Biochemist: What is the target, and what sort of site does it offer?

Structural biologist: It is a HigA-family antidote protein, or antitoxin, from Oceanospirillales, possibly just one domain. The site consists of helices and adjoining loops. Every structure and binding change here is computed from predicted interfaces, not measured.

Biochemist: The target sequence is: MNMEGTIMTIKDHPHPGLILSKFLARRYITVGDLCTQMDIQSSHIENVLHGRRRIGALFAHRLCQAIGGKPQIWMRLQKRYDNAQQNPLP

The starting nanobody is: QVQLQESGGGLVQPGGSLRLSCAASGSSFNFGIAGWYRQVPGKERELVATILKNGGTKFADSARGRFTISRGNAKNTVYLQMNNLKPEDTAVYYCWSLVIDDTVTETWGQGTQVTVSS

Here is the predicted structure of the unmutated complex.
């Protein structure tokens, strides 16, 4: 665990798209900016940011080419979210 | 652990220039998205500039046209060039960058003071 600087949600395992959305808003990064940098359609990015679409391997890889970090982290966050949806917290 | 070290602050006259530097320590760290915030006493920190890994930049309105942000050749340094400084630019300037461990978090430097005064 390390919750320093992490934005709390109503769940321990928020949808990773919502985490990304908050990060981008705090830094003035738009869907348009990501669309250009990632070569991914803006509708796909918007669906991810609103929690309507999963972060898959291609998305994670291209995201990290644009903002840094390791794709595996985003994929792990997605897996944690998926698991939490199948096994809700008590 | 990654640590960020700001430098380049100081006292400057109105209309002057300063170049702030932010260096990351840690042999495996390369800046992804990075940027600068500033804080005036009694106010919350405000975003000044952001640089994307692939070179895109964004600026707060107060900085646009006067400040530029860039990366160093070694990719472990980010610079903020501040021109035509005004007394309103007086603040502590903080570097930040993305850190991803088990969560998506930020890391911050200790800050460097910029004072614009006659």
């Amino acid at each position: 665990m390390n919750m320093e600087g992490t934005i709390m949600t109503i769940k321990d395992h928020p949808h990773p798209g919502l985490i990304l959305s908050k990060f981008l808003a705090r830094r003035y990064i738009t869907v348009g900016d990501l669309c250009t940098q990632m070569d991914i359609q803006s509708s796909h990015i918007e669906n991810v940011l609103h929690g309507r679409r999963r972060i898959g391997a291609l998305f994670a890889h291209r995201l990290c080419q644009a903002i840094g970090g390791k794709p595996q982290i985003w994929m792990r966050l997605q897996k944690r979210y998926d698991n939490a949806q199948q096994n809700p917290l008590p | 652990q990654v640590q960020l070290q700001e430098s380049g602050g100081g006292l400057v006259q109105p209309g002057g220039s300063l170049r702030l530097s932010c260096a990351a320590s840690g042999s495996s760290f390369n800046f992804g998205i990075a940027g600068w915030y500033r804080q005036v006493p009694g106010k919350e920190r405000e975003l000044v500039a952001t640089i994307l890994k692939n070179g895109g930049t964004k600026f707060a309105d107060s900085a646009r046209g006067r400040f530029t942000i860039s990366r160093g050749n070694a990719k472990n340094t980010v610079y903020l060039q501040m021109n035509n400084l005004k007394p309103e630019d007086t603040a502590v300037y903080y570097c930040w960058s993305l850190v991803i461990d088990d969560t998506v978090t930020e890391t911050w430097g200790q800050g460097t003071q910029v004072t614009v005064s006659s």

Numbering is sequential along each chain. Mutations are always in the binder, and the template is the best design so far. The start has no reliable pose, so its contacts are unknown. Do arginine in place of Leu52 and serine in place of Gly56, in CDR2, plus proline in place of CDR3's Val104, hurt binding?

Structural biologist: Yes, predicted binding falls. The pose stays uncertain, so no contact explains it.

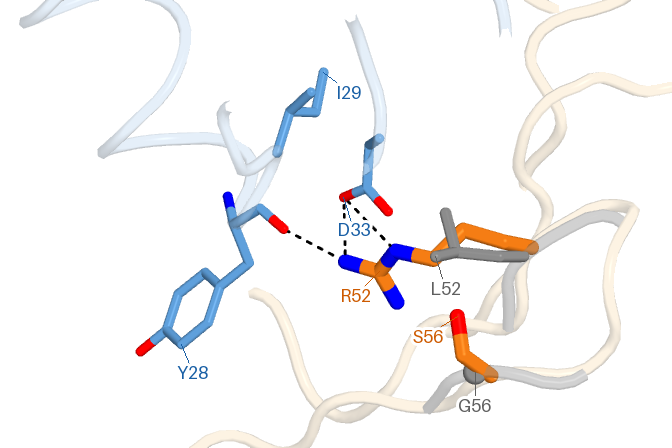
Arg52 and Ser56 near target Tyr28, Ile29 and Asp33, with old side chains gray, new ones orange and target residues blue. The close-ups each come from a single predicted structure, whose polar contacts are dashed; some don't hold up in repeat predictions, and the text doesn't count them.

Biochemist: Aspartate in place of CDR1's Ile33, with alanine in place of Asp102 and glutamine in place of Glu106 in CDR3: good idea or bad?

Structural biologist: Bad; modelled binding drops, again without a dependable pose.

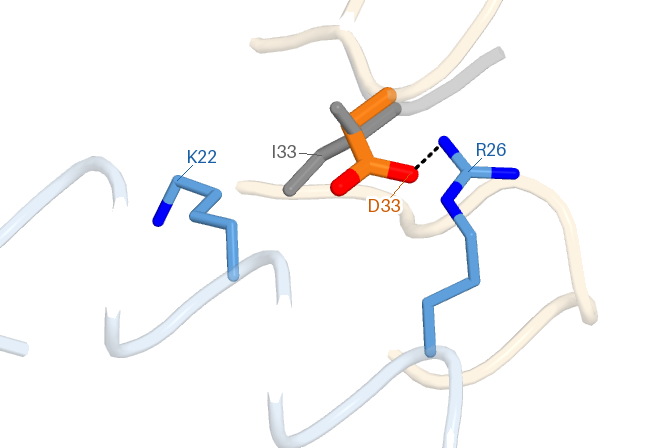
Aspartate at binder position 33, with target Lys22 and Arg26.

Biochemist: How would you classify binding with glycine in place of Thr103, in CDR3?

Structural biologist: Essentially unchanged in the prediction, and the pose remains unresolved.

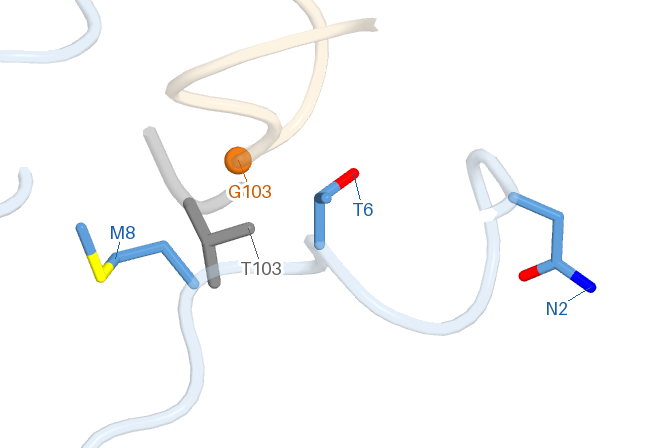
Glycine at position 103, with target Asn2, Thr6 and Met8.

Biochemist: Is proline in place of Asp101, also in CDR3, likely to hurt?

Structural biologist: No, predicted binding stays about the same. Restricting the backbone there doesn't settle the pose.

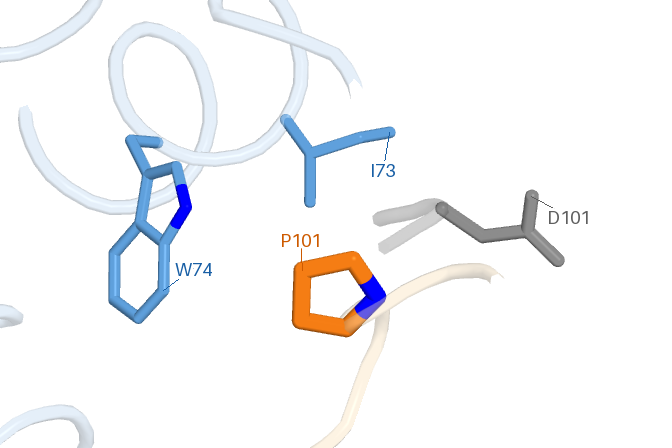
Proline at position 101, with target Ile73 and Trp74.

Biochemist: Is binding better with isoleucine in place of Gly32, threonine in place of Ile33 and glutamine in place of Thr103?

Structural biologist: No, it is predicted to be worse, with no trustworthy contacts to say why.

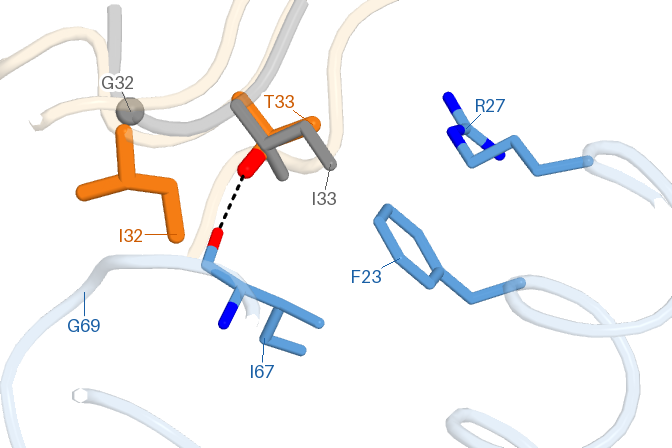
Binder Ile32 and Thr33, with target Phe23, Arg27, Ile67 and Gly69.

Biochemist: Does arginine in place of Glu106 hurt on its own?

Structural biologist: Yes, computed binding weakens. The charge reversal may matter, but the pose is too uncertain to tell. The start remains the template.

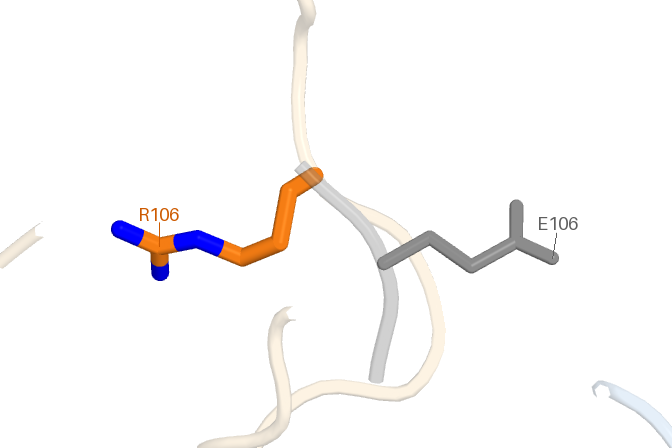
Arginine at position 106, with no target residue close enough to draw.

Biochemist: Leucine in place of Ile33: good idea or bad?

Structural biologist: Good; predicted affinity rises sharply, and this becomes the template. A credible pose appears, with Leu33 against target Ile29 and Ile67 and a backbone-to-backbone hydrogen bond to Ile67. Leucine branches farther from the backbone than isoleucine, so it probably fits this hydrophobic patch better.

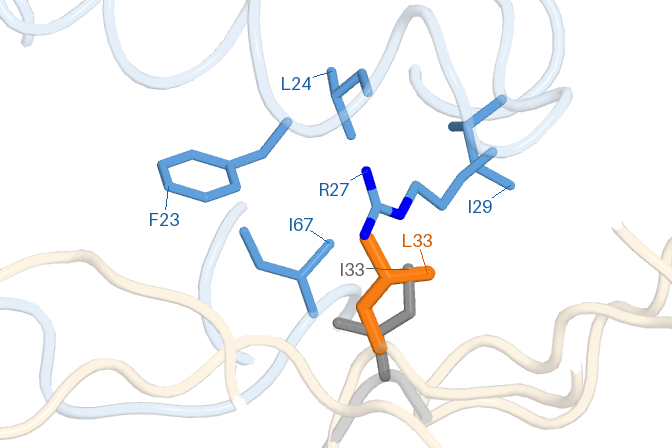
Leucine at binder position 33, with target Phe23, Leu24, Arg27, Ile29 and Ile67.

Biochemist: Classify glutamine in place of Thr50, valine in place of Lys53 and glutamine in place of Asp101. In CDR2, Thr50 rests against target Arg27 and Ile29, hydrogen-bonding to Arg27's backbone, while Lys53 contacts Gln65 and Ala66. Asp101 grazes Ile73.

Structural biologist: Predicted binding decreases. Gln50 keeps the hydrogen bond but loses the packing, although Val53 adds target Ile67 and Gln101 brushes Lys70. Other contacts shift both ways. The lost packing may be responsible, but no mutation is isolated.

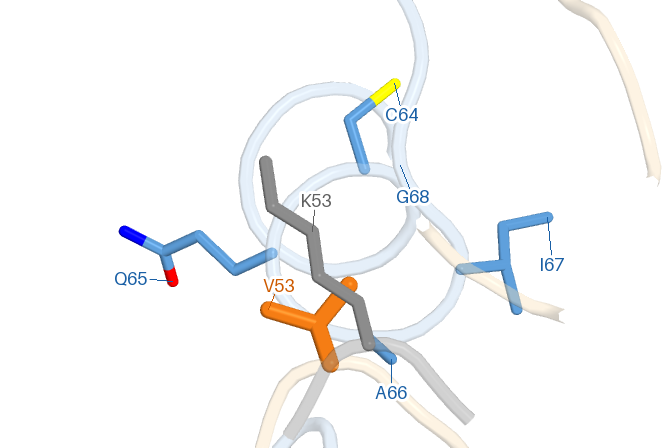
Valine at position 53, with target residues Cys64 through Gly68.

Biochemist: Is proline in place of Gly32 likely to hurt? That CDR1 glycine only skims target Ile67 and Gly68.

Structural biologist: Yes, the model expects weaker binding. Pro32 presses on Gly68, binder Lys53 shifts from target Gln65 and Ala66 to Ile67 and Gly68, and binder Leu98 loses Ile67. The rigid ring plausibly disturbs its neighbors' fit.

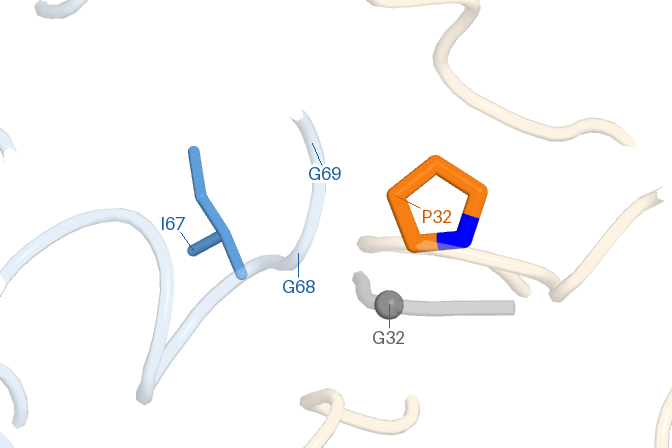
Proline at position 32, with target Ile67, Gly68 and Gly69.

Biochemist: Thr103 lightly touches target Ile73 and Arg76. Is binding better with serine in its place?

Structural biologist: Not better; about the same in the model. Ser103 just grazes Ile73, suggesting the missing methyl contributes little.

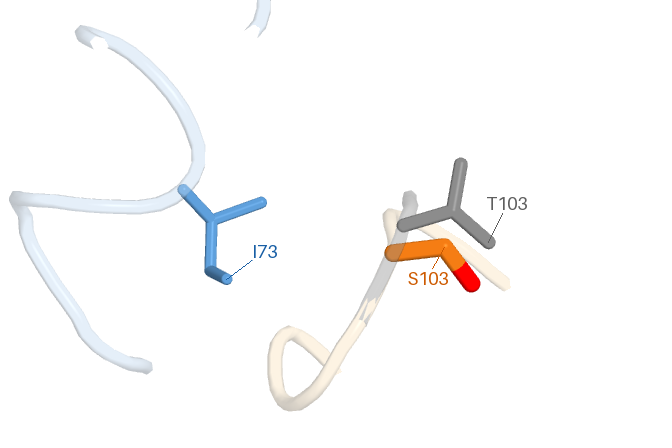
Serine at position 103, with target Ile73.

Biochemist: Does that serine hurt together with phenylalanine in place of both Asn54 and Leu98? Asn54, in CDR2, hydrogen-bonds to target Gln37 and Gln65's backbone. Leu98, in CDR3, lies against Phe23 and Ile67.

Structural biologist: Yes, predicted binding falls steeply. Phe54 contacts Gln37 and bonds to it through its own backbone, but loses the Gln65 bond. Phe98 additionally reaches Trp74, and Ser103 has no steady contact. Binder Lys53 loses its backbone bond to target Ala66, and binder Ile100 loses Ile67. Serine alone is neutral, so I suspect one or both rings.

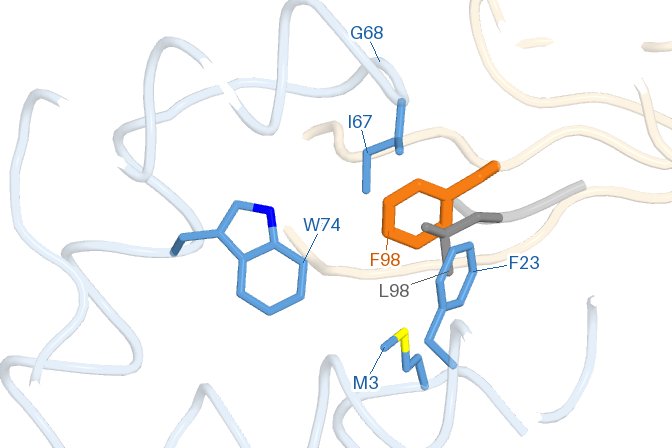
Phenylalanine at position 98, with target Met3, Phe23, Ile67, Gly68 and Trp74.

Biochemist: Tryptophan in place of Leu98 alone, against the same target Phe23 and Ile67: good idea or bad?

Structural biologist: Bad; computed affinity plunges and the pose becomes unreliable. The space probably suits leucine but not a bulky ring, which also fits the phenylalanine mutant.

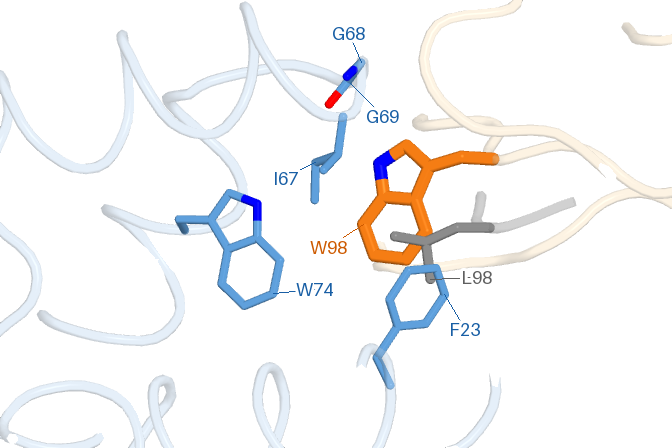
Tryptophan at position 98, with target Phe23, Ile67, Gly68, Gly69 and Trp74.

Biochemist: Classify serine in place of Asn30, glutamate in place of Asp101 and serine in place of Thr105. Asn30, in CDR1, has no stable contact. In CDR3, Asp101 grazes target Ile73 and Thr105 grazes Phe23.

Structural biologist: Predicted binding increases, and all three enter the template. Their own contacts hardly change, apart from Glu101 brushing target Lys70. Binder Tyr37 gains a hydrogen bond to target Arg27, and binder Ile100 a backbone bond to Lys70. The benefit may be indirect, and I can't assign it to one mutation.

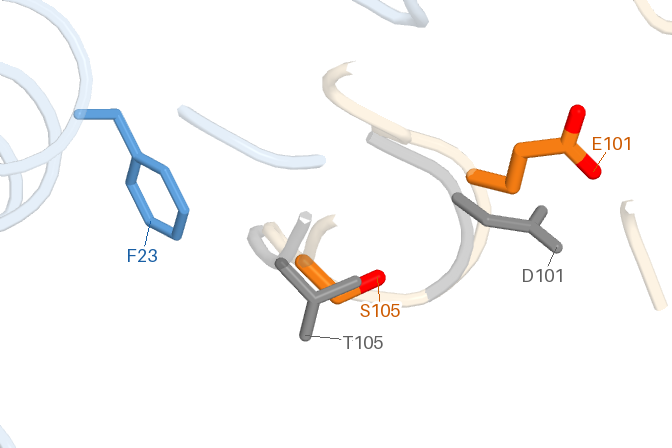
Glu101 and Ser105, with target Phe23.

Biochemist: Is phenylalanine in place of Leu52 likely to hurt? The leucine sits against target Ile29 and Gln37.

Structural biologist: No, it should help, by the prediction, and it joins the template. Phe52 keeps both contacts and adds Ala66 and Ile67, so the ring seems to fill spare hydrophobic space. Binder Asn54 and Lys58 gain hydrogen bonds to the target's backbone, though Thr50 loses one and Leu47 loses its packing.

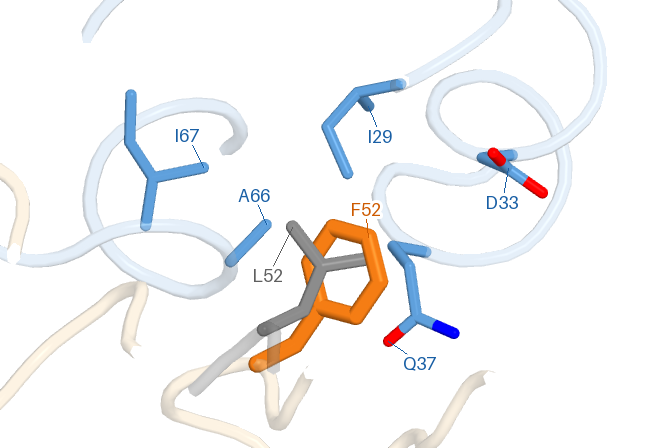
Phenylalanine at position 52, with target Ile29, Asp33, Gln37, Ala66 and Ile67.

Biochemist: On this template, is binding better with proline in place of Gly32, which still skims target Ile67 and Gly68?

Structural biologist: No, modelled binding is worse again. Pro32 meets Gly68, binder Lys53 again picks up target Ile67 and Gly68, and binder Ile100 loses Trp74. Once more, proline appears to unsettle neighboring contacts.

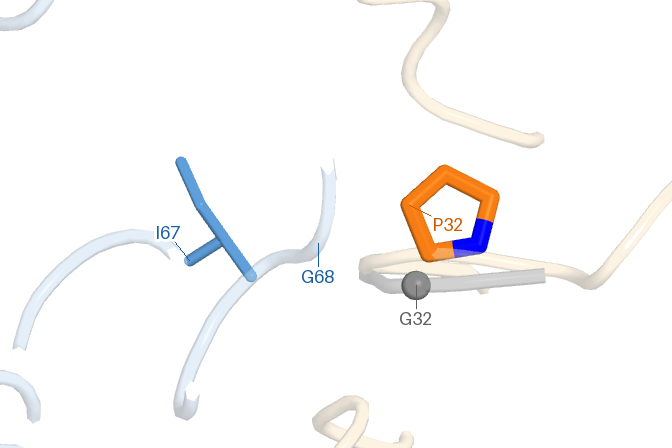
Proline at position 32, with target Ile67 and Gly68.

Biochemist: Does glycine in place of Thr103 hurt here? The threonine now has no consistent contact.

Structural biologist: No, predicted binding is essentially unchanged, and the template stays. Gly103 brushes target Ile73 and Arg76, while binder Phe52 loses Ala66. Position 103 looks peripheral.

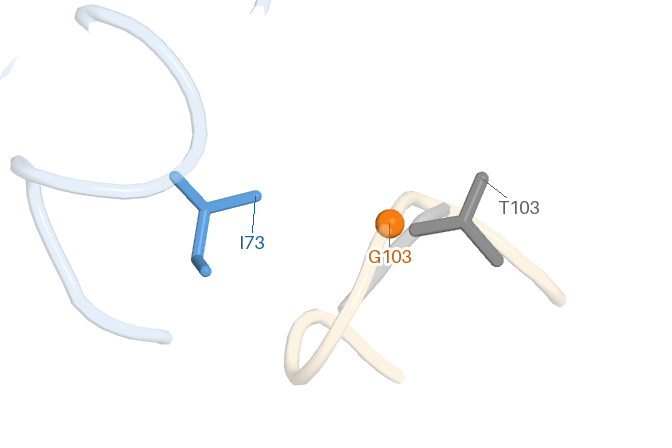
Glycine at position 103, with target Ile73.

Biochemist: Tyrosine in place of Phe52, phenylalanine in place of Asn54 and threonine in place of Glu101: good idea or bad? Phe52 covers target Ile29, Gln37, Ala66 and Ile67, Asn54 hydrogen-bonds to Gln37's side chain and backbone, and Glu101 grazes Ile73 and Arg76.

Structural biologist: Bad; predicted binding drops a long way. Tyr52 loses both isoleucines, Phe54 trades the hydrogen bonds for contact with Gln65, and Thr101 only grazes Ile73. A hydroxyl may suit that hydrophobic patch poorly, and phenylalanine's side chain cannot hydrogen-bond like asparagine's, but their effects aren't separated.

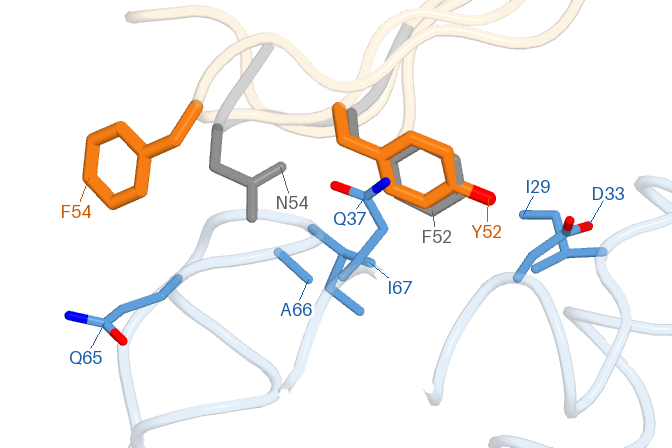
Tyr52 and Phe54, with target Ile29, Asp33, Gln37, Gln65, Ala66 and Ile67.

Biochemist: Which design comes out best overall?

Structural biologist: The template carrying Ser30, Leu33, Phe52, Glu101 and Ser105. It has a confident modelled interface and is predicted to bind far better than the start.

Its sequence is: QVQLQESGGGLVQPGGSLRLSCAASGSSFSFGLAGWYRQVPGKERELVATIFKNGGTKFADSARGRFTISRGNAKNTVYLQMNNLKPEDTAVYYCWSLVIEDTVSETWGQGTQVTVSS

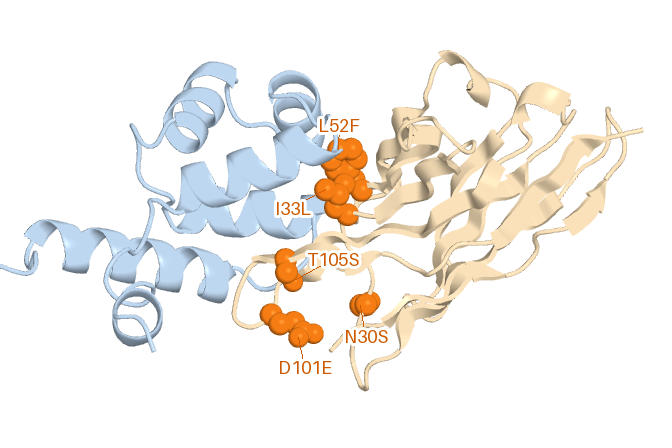
The final complex, with the target pale blue, the binder pale orange and side chains differing from the start as orange spheres.

Biochemist: So what does this target want from a binder?

Structural biologist: The predictions favor closely fitted hydrophobic side chains around target Ile67. Leucine at 33 and phenylalanine at 52 share it with target Ile29, and leucine at 98 bridges it to Phe23. Binder Ile100 and Val104 extend that surface to target Trp74.

Polar groups complete the modelled interface. Binder Asn54 hydrogen-bonds to target Gln37, and Lys53 bonds backbone to backbone with Ala66. Binder Lys58 forms a salt bridge with target Asp33, and Glu106 with Arg26 and Arg27. The framework's Tyr37 and Trp108, along with CDR3's Trp96, lie against that Arg27.

Position 103 tolerates serine or glycine. The predictions argue against proline at 32, tryptophan at 98 and arginine at 106, though that arginine is assessed only without a reliable pose. Phenylalanine at 54 or 98 and tyrosine at 52 are also suspect, but appear only alongside other mutations.